# Reading a minibinder interface, replacement by replacement

The target is a HEAT repeat domain-containing protein.

Target sequence: MVNIGEDRELLKELREITKNKEIWNVVINEVAAKLNENHSDDVKAKVLWLLGEMGLNHPLEVEKYVADIASYLHDDCSKLRERSVNALGRIGRADKHLIVPYLDKIMEMRKNNVEFVFIA

Starting binder sequence: MEELREIVTKYLEKLRNGEADEKEKEKFFDEVREAFSRNGGSESDLEAFLDIMDVIFDYFTNQ

Modelled complex:
Amino acid sequence: MVNIGEDRELLKELREITKNKEIWNVVINEVAAKLNENHSDDVKAKVLWLLGEMGLNHPLEVEKYVADIASYLHDDCSKLRERSVNALGRIGRADKHLIVPYLDKIMEMRKNNVEFVFIA
Amino acid sequence: MEELREIVTKYLEKLRNGEADEKEKEKFFDEVREAFSRNGGSESDLEAFLDIMDVIFDYFTNQ
Repeated sequence: MVNIGEDRELLKELREITKNKEIWNVVINEVAAKLNENHSDDVKAKVLWLLGEMGLNHPLEVEKYVADIASYLHDDCSKLRERSVNALGRIGRADKHLIVPYLDKIMEMRKNNVEFVFIA
Repeated sequence: MEELREIVTKYLEKLRNGEADEKEKEKFFDEVREAFSRNGGSESDLEAFLDIMDVIFDYFTNQ
């Protein structure tokens, strides 16, 4: 069960991590673990976004979490599907080979679900 | 939104057929930027969208 108060604290924590890029390489594991924990879609969306940014700067450290990120390409929530695609795009900008296995699915999503890209 | 889907679909078809070069990519990127602007898309969402499209272009053209 997701607690709204816990969501707010987690979102605050994620915003502080976002501001402190100098620690990204050491906190990637803690951020990524939240994808496999029972958190709200809002928390997971922020985590996906942050992992994309972290992967752009530290692709080797994010590499082992690419499959976890990509599992959200199939999520029931459209916001999480879009954040997953965006995160993979940021990672792929740094190292395209990390996302090659998912390109066909991403292209399918871009043809069929482009209108969801603006859902906040 | 139907507009953006059409733009993307046509571009991806050109890529798969080997008919898209750097000039076609830049034309596509400009079309996407315009569509994001008209629909109120954020700059962050636009950048991420273009990043994945750039990777797809590289995959089909530079292997």

Every structure and effect described here comes from computation rather than measurement.

## The binder's first and third helices

Problem: What happens to binding when the binder carries Asp51Tyr, Ile52Leu and Tyr59Arg?

Solution: Binding probably deteriorates sharply, so the starting design remains the parent sequence. Its Asp51 forms salt bridges with target Arg90 and Arg93, Ile52 meets target Gly89 and Ile106, and Tyr59 covers target Val100 and Leu103. The mutant cannot be placed reliably. Lost charge pairing is a plausible cause, but any of the three replacements could contribute.

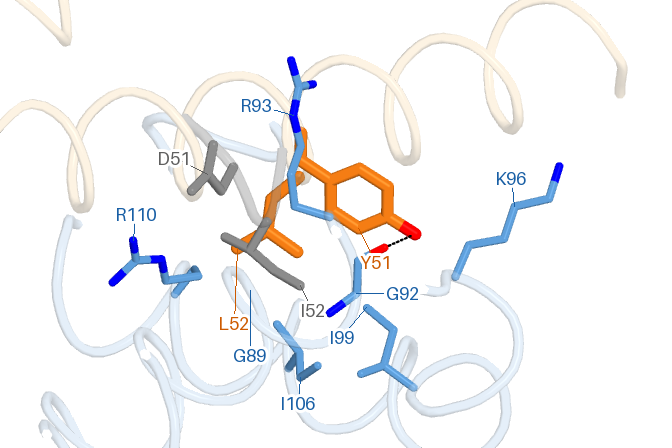
Asp51Tyr and Ile52Leu, with old side chains gray, new ones orange and target residues, including Gly89, Arg93 and Ile106, blue. Here and below, any dashes link polar atoms that lie close in one sampled model; the description keeps to bonds found in a majority of the models.

Problem: Does Val8Tyr, in the first helix, favour or disfavour binding?

Solution: It is predicted to do neither, and is not kept. Valine touches target Arg110; tyrosine also reaches Lys111 and hydrogen-bonds to the Met107 backbone. Binder Met1 and Leu12 lose contacts, perhaps cancelling the gain.

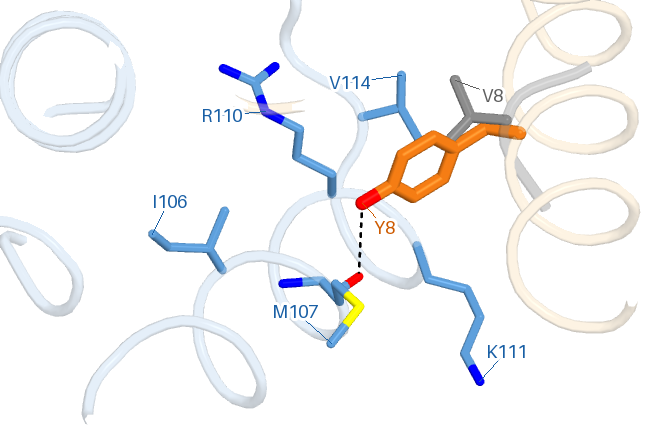
Val8Tyr beside target Met107, Arg110 and Lys111.

Problem: In which direction do Asn39Asp and Phe60Tyr shift affinity?

Solution: Neither; predicted affinity is about unchanged, and the parent sequence stands. Binder Tyr60 keeps the ring's contact with target Met107 and adds a hydrogen bond to Asp104. However, binder position 39 lets go of target Phe118, and binder Asp45 approaches the similarly charged target Glu82.

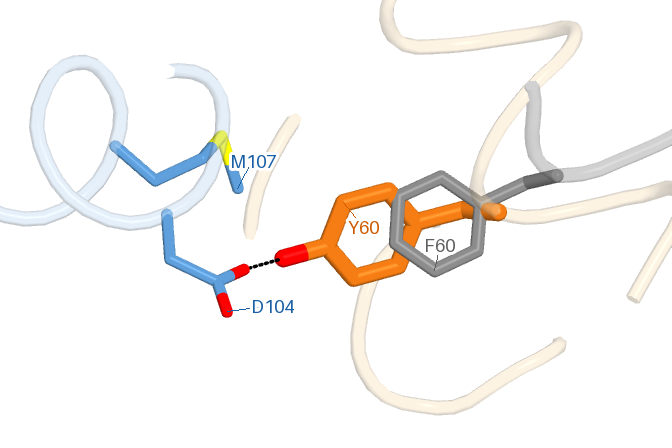
Phe60Tyr beside target Asp104 and Met107.

Problem: How does binding respond to Ile56Leu, in the third helix?

Solution: Predicted binding improves greatly, and this mutant becomes the parent sequence. The side chain shifts from target Met107 to Leu103. Binder Leu15 now reaches Met107, Glu13 pairs with target Lys111, and Val8 moves from target Arg110 to Phe116. Leucine is the same size as isoleucine but branches farther from the backbone, suggesting that its shape lets the helices settle better.

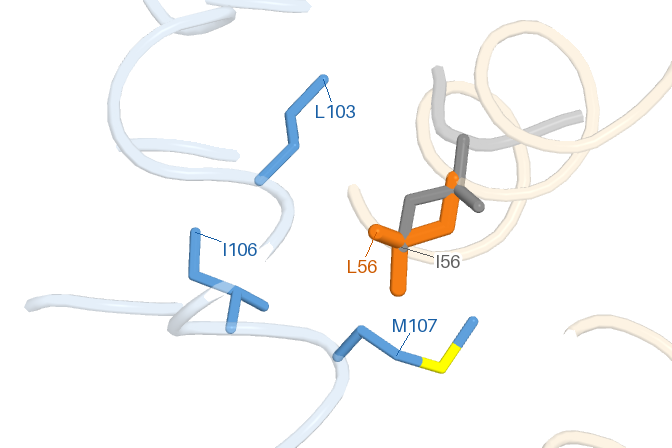
Ile56Leu among target Leu103, Ile106 and Met107.

## The rim and the hydrophobic centre

Problem: Do Met1Phe and Ser44Phe favour or disfavour binding?

Solution: They are predicted to disfavour it, and are dropped. Binder position 1 touches target Phe116 and Phe118 either way. Position 44 trades a hydrogen bond to target Trp49 for nonpolar contact, possibly a poor exchange.

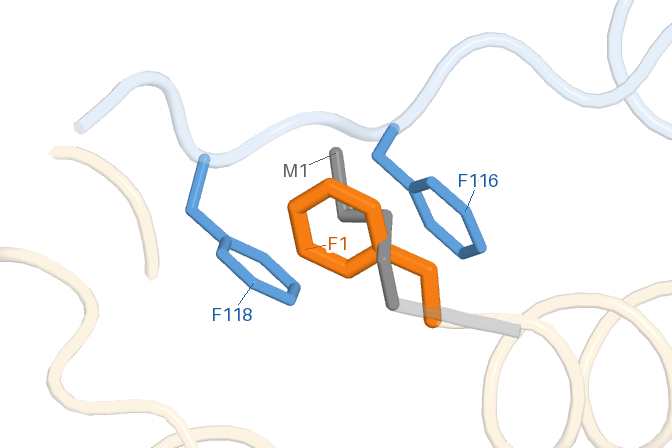
Met1Phe beside target Phe116 and Phe118.

Problem: Which way does Leu12Ala move affinity?

Solution: Downward; predicted affinity drops steeply, so leucine stays. From the first helix, it rests against target Met107, Arg110 and Lys111, whereas the mutant finds no dependable binding arrangement. Alanine is presumably too short to fill that space.

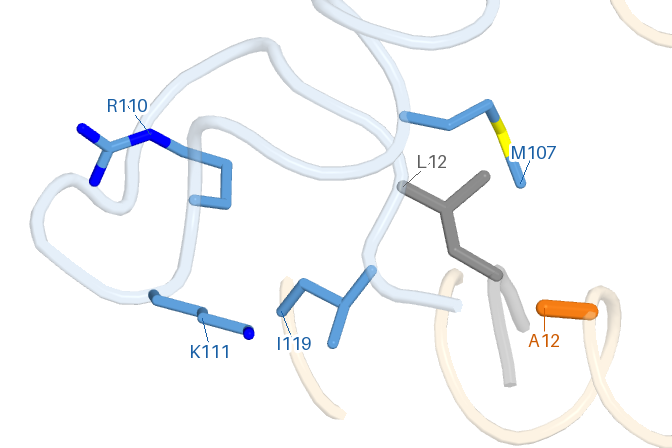
Leu12Ala facing target Met107, Arg110 and Lys111.

Problem: What becomes of binding with Asp51Val and Val55Pro?

Solution: It probably deteriorates badly, and neither is kept. In the parent sequence, Asp51 pairs with target Arg90 and Arg93, while Val55 nestles among target Gly92, Lys96, Ile99 and Leu103. The mutant's placement is uncertain. Valine removes a charge and proline tends to disrupt helices, so either could be responsible.

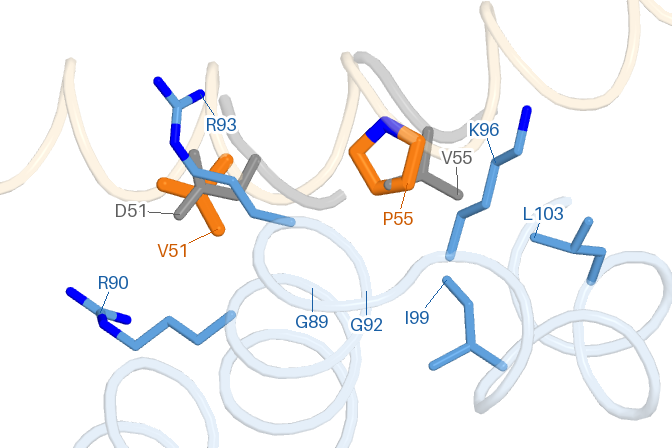
Asp51Val and Val55Pro near target Arg90, Arg93 and Ile99.

Problem: Do Val8Ile and Leu56Ile help or hinder binding?

Solution: They are predicted to hinder it strongly, and the parent sequence stands. Binder position 8 moves from target Phe116 to Val114. Position 56 returns from target Leu103 to Met107, which binder Leu15 no longer reaches. This reverses the earlier gain, making Leu56Ile the likelier cause, though Val8Ile may contribute.

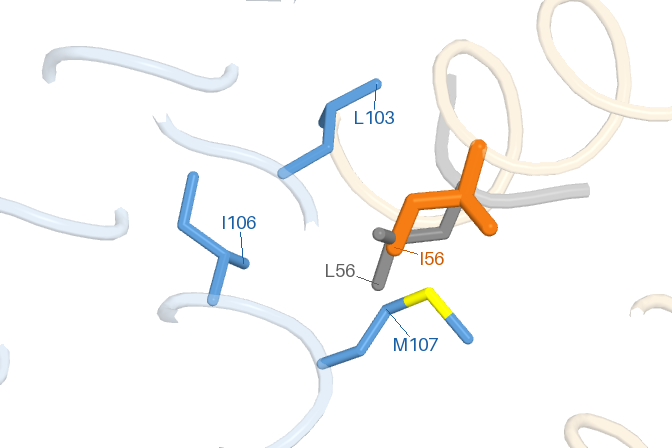
Leu56Ile among target Leu103, Ile106 and Met107.

Problem: Where does Ser44Asn take affinity?

Solution: In neither direction; predicted affinity stays level, and serine is retained. Serine already hydrogen-bonds to target Trp49. Asparagine keeps that bond, leans on the ring and adds a bond to target Glu53. Such bonds compete with water, which may limit their value.

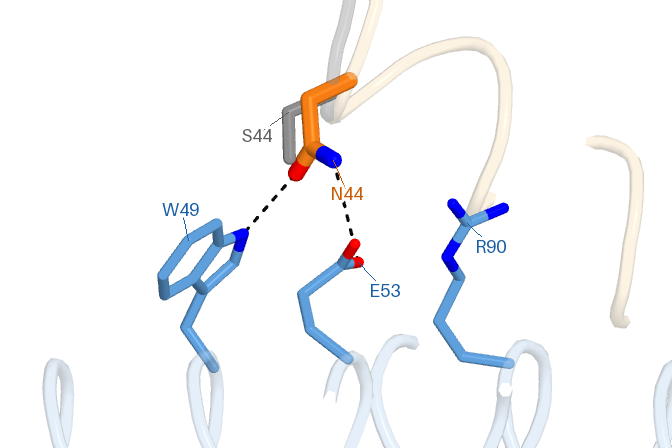
Ser44Asn beside target Trp49 and Glu53.

## The target surface from Lys96 to Phe118

Problem: What happens to binding with Leu4Phe and Phe49Tyr?

Solution: Predicted binding improves, and both enter the parent sequence. Binder position 4 moves from target Phe116 to Phe118. Position 49 keeps target Arg110 and exchanges Phe116 for Val117, which binder Phe36 also gains. The rings may fit this nonpolar patch better, but the credit cannot be divided.

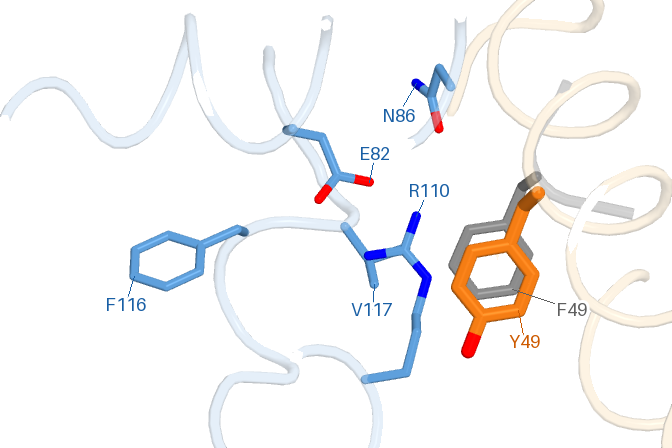
Phe49Tyr near target Arg110, Phe116 and Val117.

Problem: Is Leu56Lys favourable or unfavourable for binding?

Solution: It is predicted to be very unfavourable, so leucine remains. Leucine lies against target Leu103 and Met107, while the mutant yields no trustworthy complex. Burying a charge between those nonpolar side chains is probably costly.

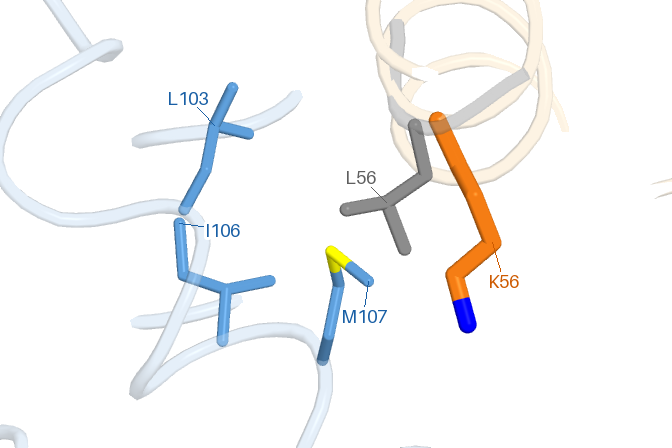
Leu56Lys facing target Leu103, Ile106 and Met107.

Problem: In which direction do Leu12Pro and Asp58Asn shift affinity?

Solution: Far downward, by prediction, and both are discarded. Proline keeps target Met107 and Lys111 but loses Arg110, and may distort the binder's first helix. Neutral Asn58 gives up aspartate's salt bridge to target Lys96. Either loss could matter.

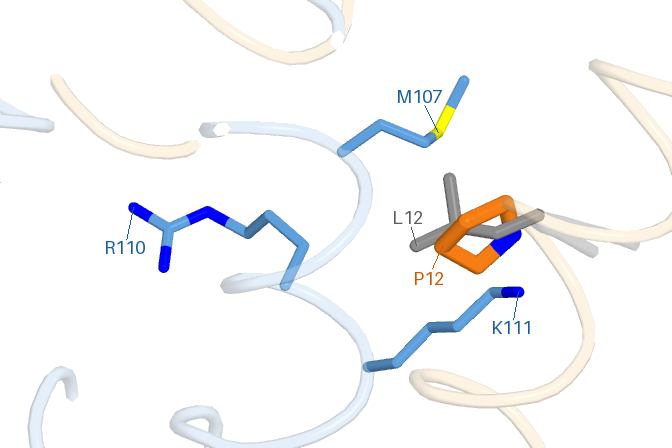
Leu12Pro beside target Met107, Arg110 and Lys111.

Problem: How does binding fare with Glu13Arg, Asn39His and Phe60His?

Solution: It probably deteriorates, leaving the parent sequence unchanged. Reversing the charge at binder position 13 removes the salt bridge to target Lys111. The histidines preserve contacts with target Phe118 and Met107, respectively, although a more polar ring may suit methionine less well.

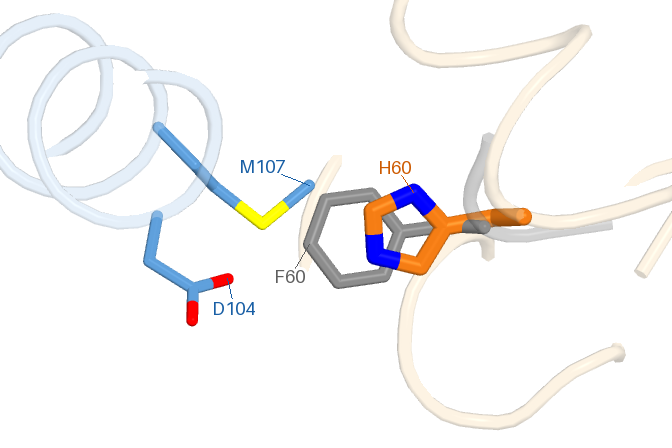
Phe60His beside target Asp104 and Met107.

Problem: Do Phe4Gln, Asn39Met and Phe60His favour or disfavour binding?

Solution: They are predicted to disfavour it heavily, and none is kept. Binder positions 4 and 39 leave target Phe118 for Phe116 and Ile119, respectively, and binder Phe36 and Tyr49 lose target Val117. His60 still touches target Met107. Weakened aromatic packing is a plausible explanation, though no replacement is isolated.

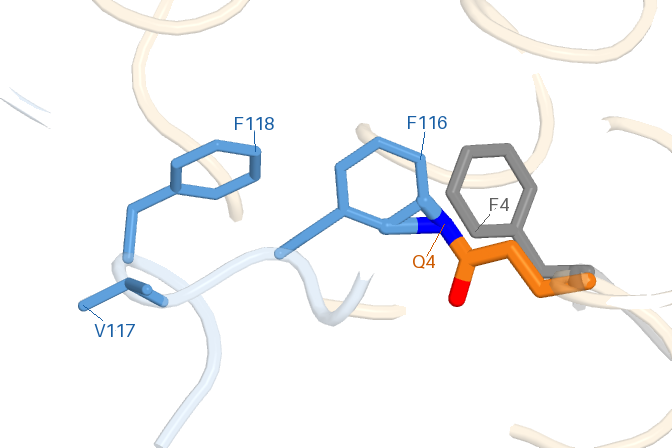
Phe4Gln near target Phe116, Val117 and Phe118.

## The target loop and the Trp49 edge

Problem: Which way do Arg5His, Ser44Asn and Phe60Tyr move affinity?

Solution: Upward; predicted affinity rises, and all three join the parent sequence. Binder His5 keeps target Val114 and adds Asn112. Asn44 and Tyr60 add hydrogen bonds to target Glu53 and Asp104, respectively, and binder Asp45 pairs with target Arg83. Earlier mutants containing Ser44Asn or Phe60Tyr stay level, but their parent sequences differ, so His5 cannot take sole credit.

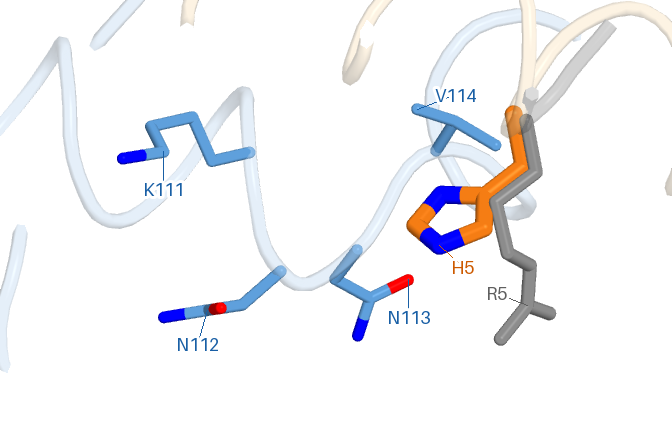
Arg5His beside target Asn112 and Val114.

Problem: What happens to binding with Asn39Met, Ala48Glu and Ile52Leu?

Solution: It probably deteriorates sharply, and the parent sequence stands. Binder Met39 leaves target Phe118 and only grazes Ile119 and Ala120. Glu48 keeps alanine's contacts with target Asn86 and Arg90 and hydrogen-bonds to Trp49, but brings its negative charge near Glu53. Binder Leu52 retains its neighbours and adds target Arg110. Repulsion and lost packing may outweigh these additions.

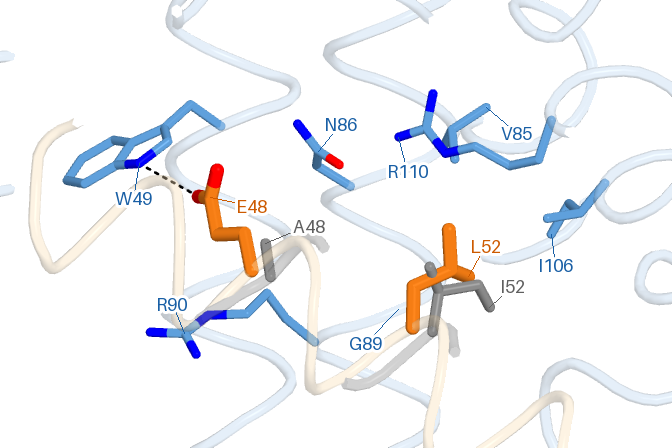
Ala48Glu and Ile52Leu near target Trp49, Asn86, Arg90 and Ile106.

## What the target wants from a binder

The best design carries Leu4Phe, Arg5His, Ser44Asn, Phe49Tyr, Ile56Leu and Phe60Tyr. It is predicted to bind far better than the start, with a confidently modelled interface.

Final sequence: MEEFHEIVTKYLEKLRNGEADEKEKEKFFDEVREAFSRNGGSENDLEAYLDIMDVLFDYYTNQ

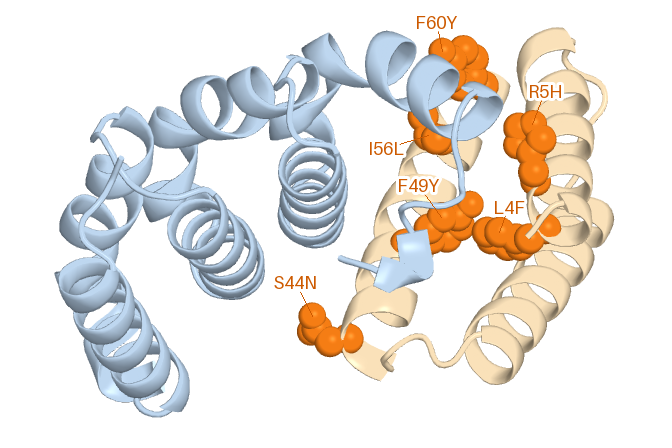
The final complex, with the target pale blue, the binder pale orange and side chains that differ from the start as orange spheres.

The predictions most clearly favour leucine at binder positions 12 and 56, against the target surface around Leu103 and Met107. Single replacements argue against alanine at 12 and against isoleucine or lysine at 56.

Evidence from combined replacements is less direct. It favours aromatic binder residues at 4 and 49, near target Phe118 and Val117, and acidic ones at 13, 51 and 58, facing the target's lysines and arginines. At the rim, binder His5, Asn44 and Tyr60 are favoured together, although an added hydrogen bond guarantees no gain.

The same combined mutants suggest avoiding proline in the contacting helices, an acid at binder position 48 near target Glu53, and changes that surrender salt bridges or loosen the aromatic packing around target Val117 and Phe118.